# Substitutions in an antibody Fv against an Entamoeba vacuolar protein sorting protein

The starting design is an antibody Fv with no well-defined position on its target, a vacuolar protein sorting protein from Entamoeba histolytica. Every structure and every effect on binding described here is computed, not measured.

Target: MNDTPHQFIPIIKIISQSQKYQDDDIVKLCENYGKVGRIKALPQQENHYYISFETVEYAHAAFYGLKENKDLIVCRP

Starting design: VH: QVQLQQSGAELVKPGASVKISCKASGVTFTSNLFNWVKQRPGKGLEWIGQINPSNGKTNYNGKFKGKATLTADKSSSTAYMQLSSLSSEDSAVYFCARLNLETPIPGMDYWGQGTSVTVSS VL: DIQMTQTTSSLSASLGDRVTISCRASQDIRDDLNWYQQKPDGTVKLLIYYAKFLYSGVPSRFSGSGSGTDYSLTISNLEQEDIATYFCQQGDDDPWTFGGGTKLEIK

Predicted starting complex, target first:
Amino acid sequence: MNDTPHQFIPIIKIISQSQKYQDDDIVKLCENYGKVGRIKALPQQENHYYISFETVEYAHAAFYGLKENKDLIVCRP
Amino acid sequence: QVQLQQSGAELVKPGASVKISCKASGVTFTSNLFNWVKQRPGKGLEWIGQINPSNGKTNYNGKFKGKATLTADKSSSTAYMQLSSLSSEDSAVYFCARLNLETPIPGMDYWGQGTSVTVSS
Amino acid sequence: DIQMTQTTSSLSASLGDRVTISCRASQDIRDDLNWYQQKPDGTVKLLIYYAKFLYSGVPSRFSGSGSGTDYSLTISNLEQEDIATYFCQQGDDDPWTFGGGTKLEIK
């Protein structure tokens, strides 16, 4: 499988597939990769989170780090 | 190719209701939020609300609560907006626009062609 | 509600010009700002998201800038196809709101 290069932005989207993670848990998981700017959830989007990071490099690190977590779906930035 | 195809223009009388459709193609219907936007001449654009077809949840601009009702039909990949108790203030072009839940892009990247609603006395 | 203000409602420019369209929010919107182009035929396209990122397929002569409450869209090397109305939109807080639009004409 070959990844096609694409533009990275400082925002990742996370979908929690497990009830073991609360909103605060998602923030803590993301903070392991760099300073989090904000977390945004839409009321109609249960367990969906947009997380911004201070830099594109933090978002990139978070994507690759968190995509291995079986309880999460992490969308490419 | 992504396409949002809206139903045709409506000419209606005050007090009636109208239901506008937005058929999505080229996408997985349930992986998108469908937004509705009102455009009156000289009034710019107003966000009406959005619906998540996967669970039926809606989020409305409070200005349009009681005026607009959003629904979605997964089997036909079609989002709907019903406008009730029509008055001249409801004469406008109405757009549907999708937000892709599979990407982190927070903008409405595909819009329908718009549906003109004219309320005549 | 967050008020979005585009103080210039209409703008005339020549082919090849650089134009800047301003958008101001009534409070900090934390870069959660999109720019849309509405062509004269009514079609709407996303140009810029999250204040400064170019949407796929949009010409690089479009760029976005700003932070906090003050944002701008810049169009370099103006072309005939850029005749349109440009709207900013914030997504930071419900309800989502738009600026009043800036109509760009080629003189």

Numbering runs sequentially along each chain, not by an antibody scheme. Each variant is built on and compared with the baseline, the best design so far.

## Heavy-chain Leu99→Lys and Asn100→Asp

Two neutral CDR-H3 residues, whose contacts are unknown, become oppositely charged. The pair is predicted to be deleterious. The Fv remains unplaced, so no contact explains why.

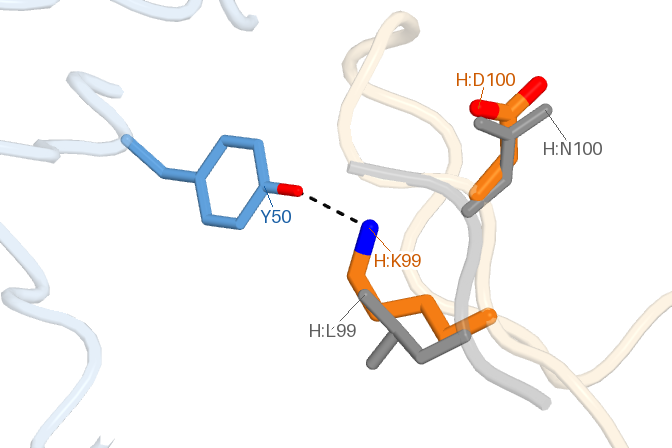
Heavy-chain Leu99→Lys and Asn100→Asp with target Tyr50; old side chains are gray, new ones orange and target residues blue. Throughout, dashed lines are the polar contacts of just the one model drawn; the text goes by what most predictions agree on, which may be fewer bonds.

## Heavy-chain Thr103→Val and Pro104→Leu

These substitutions trade a hydroxyl and a backbone-constraining ring in CDR-H3 for branched hydrocarbon. They are expected to hurt, and again no reliable pose emerges.

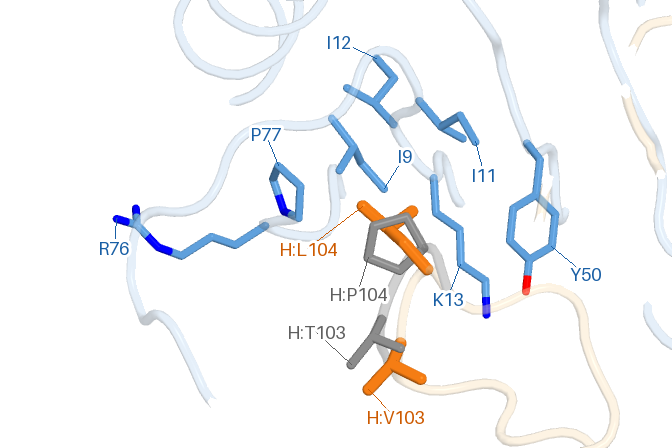
Heavy-chain Thr103→Val and Pro104→Leu with target residues including Ile11, Ile12 and Pro77.

## Heavy-chain Leu101→Tyr and light-chain Asp92→Gly

CDR-H3 gains an aromatic ring while CDR-L3 gives up a negative charge. The calculation disfavors the combination, without a trustworthy structure to show which change matters.

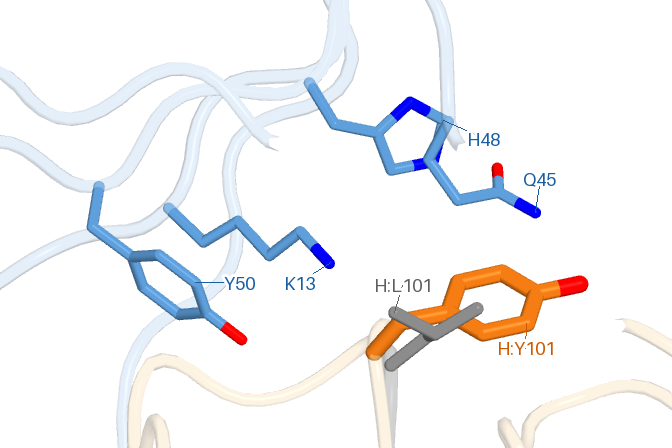
Heavy-chain Leu101→Tyr with target Lys13, Gln45, His48 and Tyr50.

## Heavy-chain Pro104→Trp

Here the CDR-H3 proline alone changes, to a bulky indole. The variant is a poorer predicted binder. Proline may help shape the loop, but the pose is too uncertain to tell.

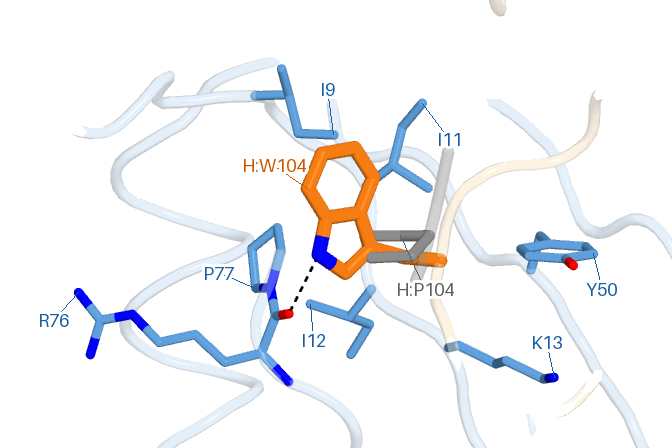
Heavy-chain Pro104→Trp with target residues including Ile9, Ile11 and Pro77.

## Heavy-chain Leu99→Ile and light-chain Tyr50→Phe

Two conservative substitutions move a branch point in CDR-H3 and remove a hydroxyl from CDR-L2. Together they are predicted to impair binding. No dependable contacts account for this, and the starting design remains the baseline.

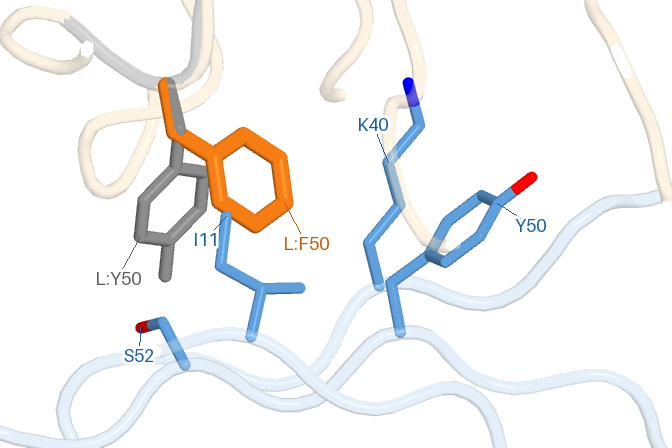
Light-chain Tyr50→Phe with target Ile11, Lys40, Tyr50 and Ser52, the old binder laid onto the new pose.

## Heavy-chain Leu101→Ser and light-chain Phe53→Tyr

Each substitution introduces a hydroxyl, one in CDR-H3 and one in CDR-L2. The pair is predicted to improve binding greatly and becomes the baseline.

The Fv now takes a definite pose. Heavy-chain Ser101 hydrogen-bonds to target Gln45 and makes a backbone hydrogen bond to target Lys13, while light-chain Tyr53 lies against target Gln7, Ile9 and Pro10. Serine plausibly suits its polar neighbors better than leucine, though neither substitution can take sole credit.

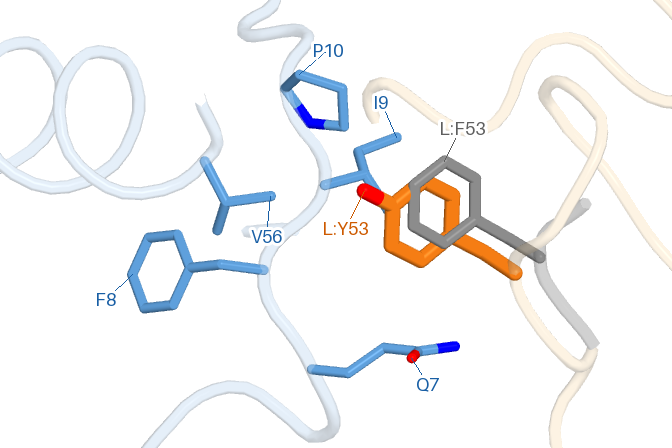
Light-chain Phe53→Tyr with target Gln7, Phe8, Ile9, Pro10 and Val56.

## Heavy-chain Asn52→Asp and light-chain Asp32→Lys

Asn52 in CDR-H2 rests on target Gln44 and hydrogen-bonds to its backbone; Asp32 in CDR-L1 forms salt bridges with target Arg38 and Lys40. Changing both is strongly disfavored by the calculation.

The defined pose disappears. Lysine probably repels the two basic target residues, and aspartate lacks asparagine's hydrogen-bond donor. Either could be responsible.

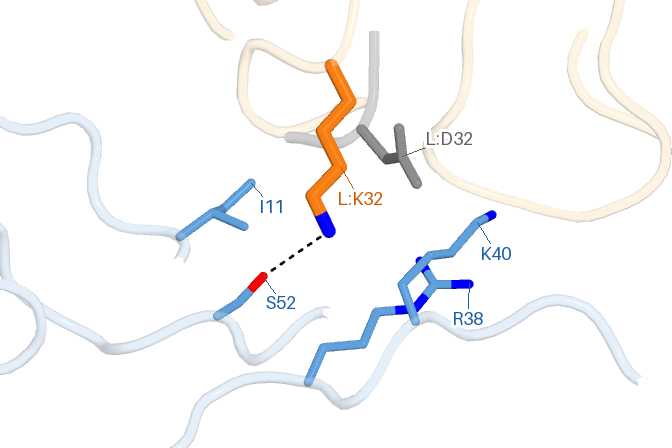
Light-chain Asp32→Lys with target Ile11, Arg38, Lys40 and Ser52.

## Heavy-chain Leu33→Phe

Leu33 in CDR-H1 sits against target Gln45. Enlarging it to phenylalanine is expected to hurt badly. The Fv can no longer be placed reliably, perhaps because the rigid ring needs more room than this spot offers.

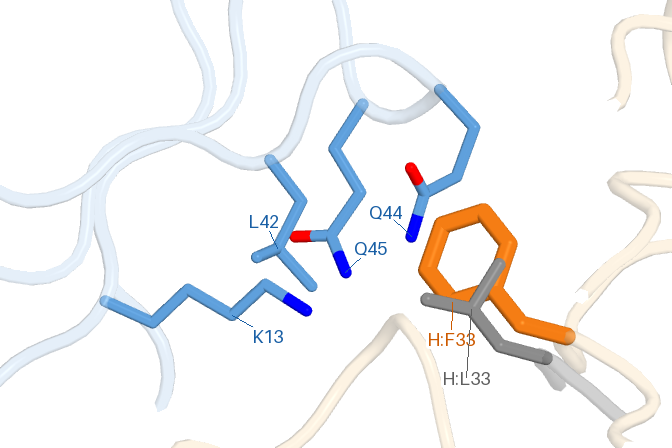
Heavy-chain Leu33→Phe with target Lys13, Leu42, Gln44 and Gln45.

## Light-chain Asp94→Leu

Asp94 in CDR-L3 only grazes target Pro43. Leucine here is predicted to be neutral and is not kept. It does pack against that proline, but the added contact apparently counts for little.

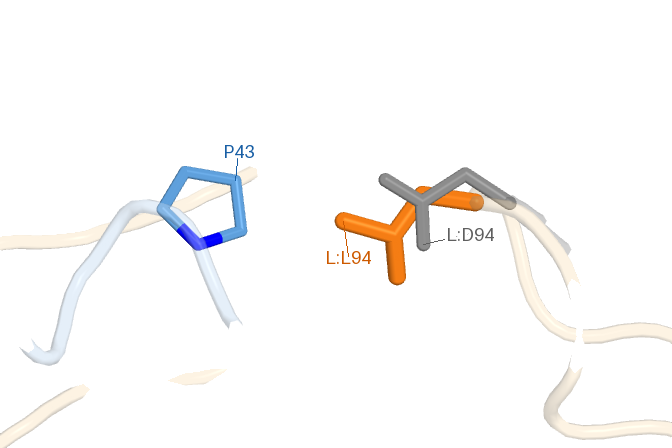
Light-chain Asp94→Leu with target Pro43.

## Heavy-chain Gly107→Ala

Gly107 in CDR-H3 has no consistent contact with the target. Alanine is predicted to be beneficial and joins the baseline. It has no consistent contact either, so the gain may be indirect, from restricting the loop's flexibility.

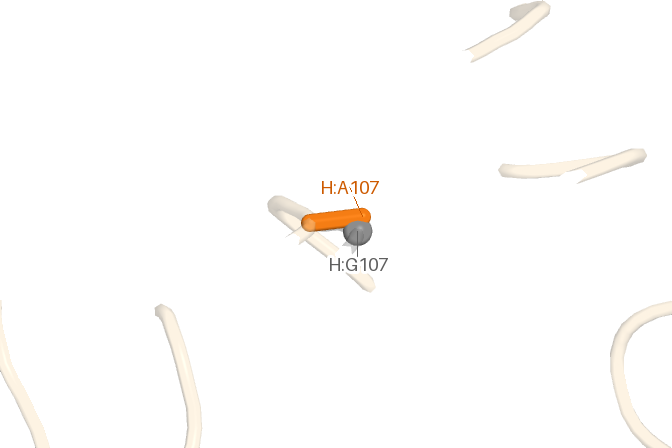
Heavy-chain Gly107→Ala, with no target residue close enough to draw.

## Heavy-chain Lys57→Leu

Lys57 in CDR-H2 lies along target Gln44 and forms a salt bridge with target Glu46. The leucine variant is a poorer predicted binder. It preserves the packing but loses the salt bridge, suggesting that the charge matters.

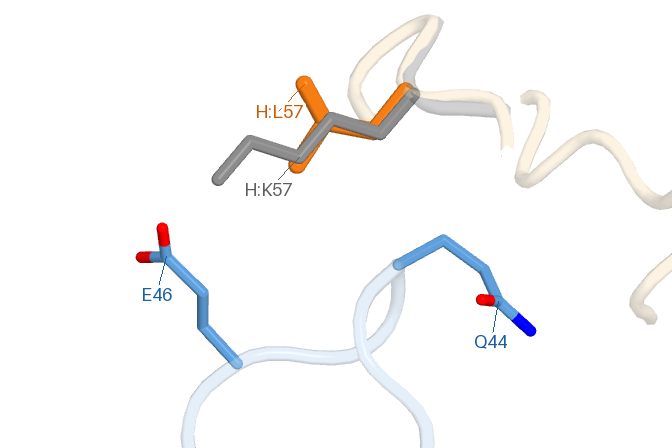
Heavy-chain Lys57→Leu with target Gln44 and Glu46.

## Light-chain Tyr50→Arg

This CDR-L2 tyrosine covers target Pro10 and Ile11. Arginine is predicted to impair binding severely.

It still touches target Ile11 and hydrogen-bonds to target Ser52, and heavy-chain Leu33 gains contact with target Gln44. However, the arginine leaves target Pro10 and brings positive charge close to target Arg38. Repulsion and lost packing likely outweigh the gains.

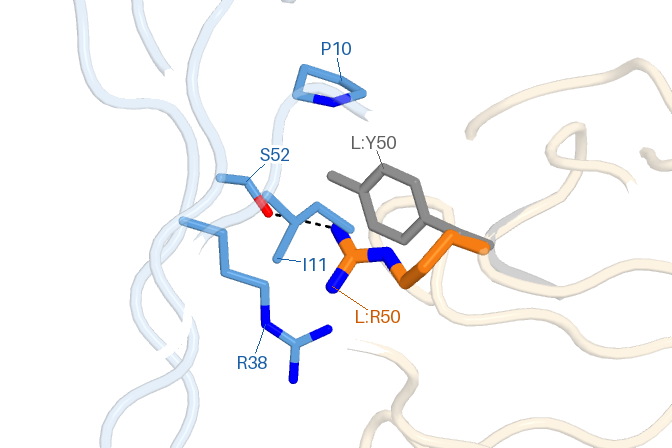
Light-chain Tyr50→Arg with target Pro10, Ile11, Arg38 and Ser52.

## Heavy-chain Pro104→Met

In the baseline, Pro104 nestles against target Ile11, Ile12 and Pro77. Methionine is predicted to be strongly deleterious.

It reaches target Ile9 and keeps Pro77 but loses the other two, and light-chain Tyr50 slips off target Pro10. With the earlier tryptophan and leucine variants, this suggests that proline's compact, rigid ring suits the loop.

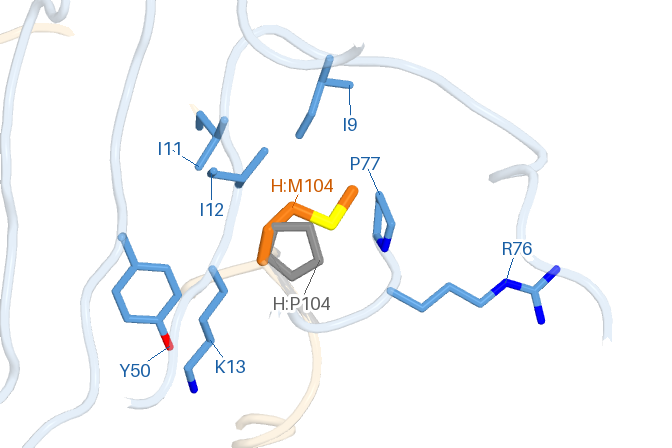
Heavy-chain Pro104→Met with target residues including Ile9, Ile11, Ile12 and Pro77.

## Light-chain Gly91→Thr

Gly91 in CDR-L3 hydrogen-bonds through its backbone to target Lys40. Threonine is favored by the calculation and carried forward. The same bond persists, so contacts do not explain the gain; a branched residue may hold that backbone steadier.

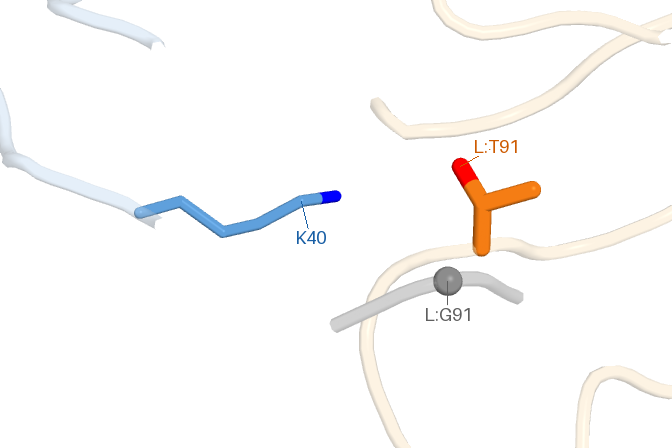
Light-chain Gly91→Thr with target Lys40.

## Heavy-chain Pro106→Leu

Pro106 in CDR-H3 just brushes target Tyr50. Leucine is expected to help and enters the baseline.

It packs against target Lys40, Leu42 and Tyr50, probably filling space that proline cannot reach. Heavy-chain Pro104 also gains contact with target Lys13, while light-chain Tyr49 and the backbone of light-chain Leu54 hydrogen-bond to target Gln7.

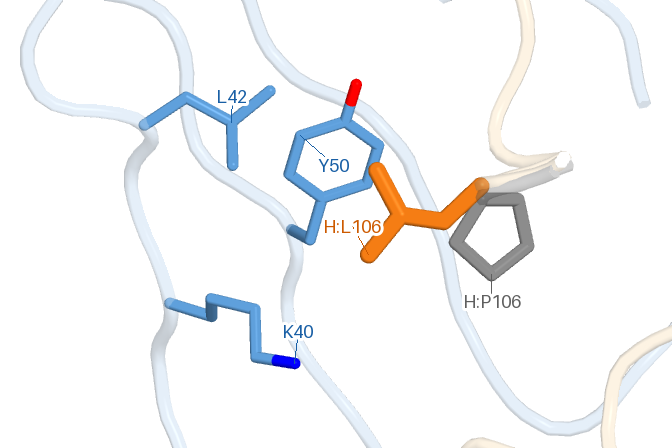
Heavy-chain Pro106→Leu with target Lys40, Leu42 and Tyr50.

## Heavy-chain Glu102→Tyr and light-chain Asp94→Trp

Both acidic residues make only glancing contacts: Glu102 in CDR-H3 with target Lys13, Cys75 and Arg76, and Asp94 with target Pro43. The aromatic pair is predicted to improve binding and is kept.

Heavy-chain Tyr102 lies on target Ile15, Ile73 and Cys75, and light-chain Trp94 on target Leu42 and Pro43. Heavy-chain Pro104 adds target Ile9, Cys75 and Arg76. In exchange, heavy-chain Asn59 leaves target Pro43, and light-chain Tyr49 and Tyr53 lose their contacts with target Gln7. Covering nonpolar surface is the likely benefit, but the two rings' contributions cannot be separated.

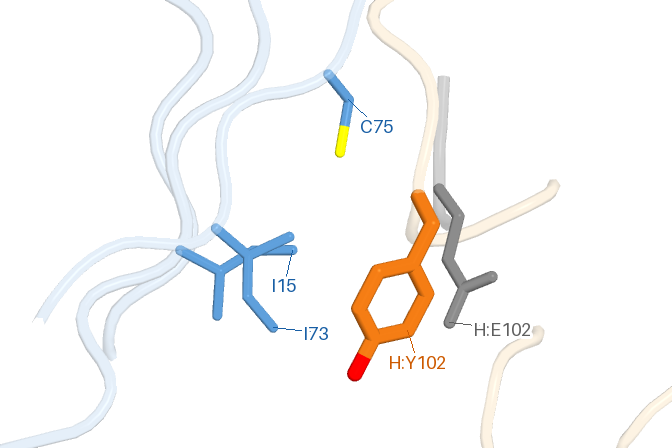
Heavy-chain Glu102→Tyr with target Ile15, Ile73 and Cys75.

## Heavy-chain Leu33→Phe on the updated baseline

Leu33 still rests on target Gln45 when this substitution recurs. It is again predicted to be deleterious, though less severely.

This time the pose holds, and the ring touches target Leu42, Gln44 and Gln45. However, heavy-chain Ser101 loses its hydrogen bond to target Gln45, and heavy-chain Pro104 leaves target Cys75 and Arg76. The extra bulk seems to disturb CDR-H3.

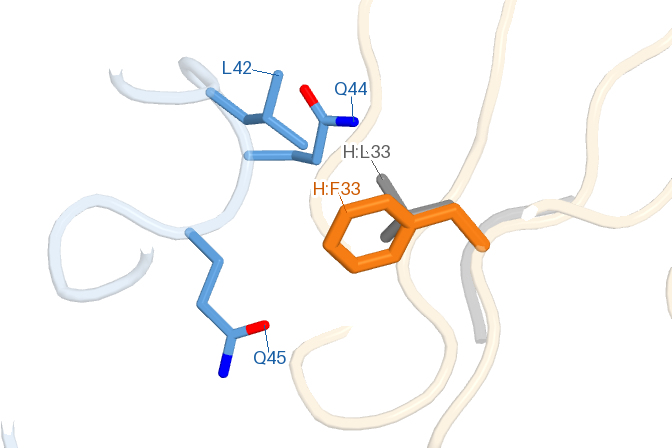
Heavy-chain Leu33→Phe with target Leu42, Gln44 and Gln45.

## Light-chain Tyr50→Arg and Asp92→Thr

Light-chain Tyr50 packs against target Pro10 and Ile11, and Asp92 in CDR-L3 forms a salt bridge with target Arg38. Replacing both gives a far poorer predicted binder, with no settled pose. Both changes make the light chain more positive near a basic patch, which probably works against it.

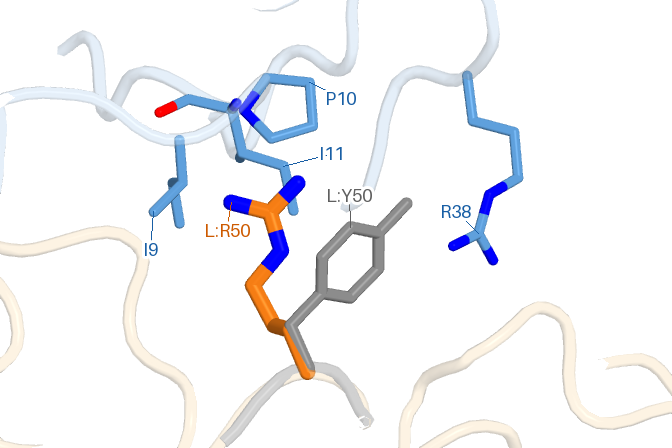
Light-chain Tyr50→Arg with target Ile9, Pro10, Ile11 and Arg38, the variant laid onto the baseline's pose.

## The final design and what the predictions favor

The best design carries heavy-chain Leu101→Ser, Glu102→Tyr, Pro106→Leu and Gly107→Ala with light-chain Phe53→Tyr, Gly91→Thr and Asp94→Trp. It has a confidently modelled interface and is a far better predicted binder than the start.

Final design: VH: QVQLQQSGAELVKPGASVKISCKASGVTFTSNLFNWVKQRPGKGLEWIGQINPSNGKTNYNGKFKGKATLTADKSSSTAYMQLSSLSSEDSAVYFCARLNSYTPILAMDYWGQGTSVTVSS VL: DIQMTQTTSSLSASLGDRVTISCRASQDIRDDLNWYQQKPDGTVKLLIYYAKYLYSGVPSRFSGSGSGTDYSLTISNLEQEDIATYFCQQTDDWPWTFGGGTKLEIK

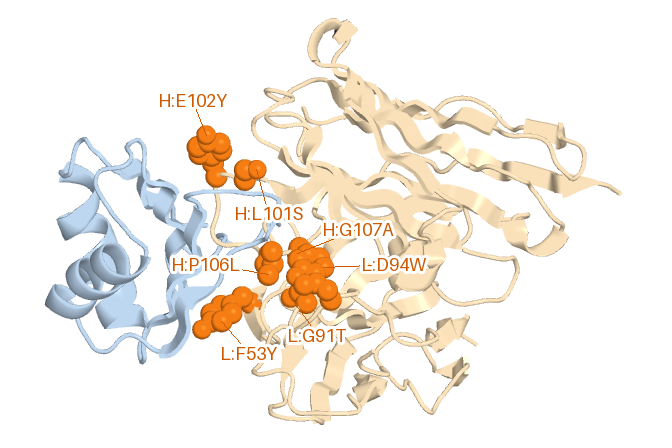
The final complex, with the target pale blue, the binder pale orange and side chains that differ from the start as orange spheres.

The predictions favor covering the target's nonpolar surface. Heavy-chain Pro104 supplies a compact ring against target Ile11, Ile12 and Pro77, flanked by an aromatic at heavy-chain 102 and leucine at 106. Light-chain tyrosines 49, 50 and 53 cover the stretch around target Ile9 and Pro10, and light-chain Trp94 covers target Leu42 and Pro43.

They also favor complementary polar groups: light-chain Asp32 and Asp92 facing the basic patch of target Arg38 and Lys40, heavy-chain Lys57 facing target Glu46, and small, polar heavy-chain Ser101 beside target Gln45. Heavy-chain Gln50, Asn52 and Asn55 hydrogen-bond to target Gln44. Alanine at heavy-chain 107 and threonine at light-chain 91 are preferred to glycine, possibly for loop stiffness.

The predictions argue against adding positive charge near target Arg38, removing the salt bridges, replacing heavy-chain Pro104 or putting phenylalanine at heavy-chain 33. In these models, extra contact at one position is worth having only if the neighboring contacts largely survive.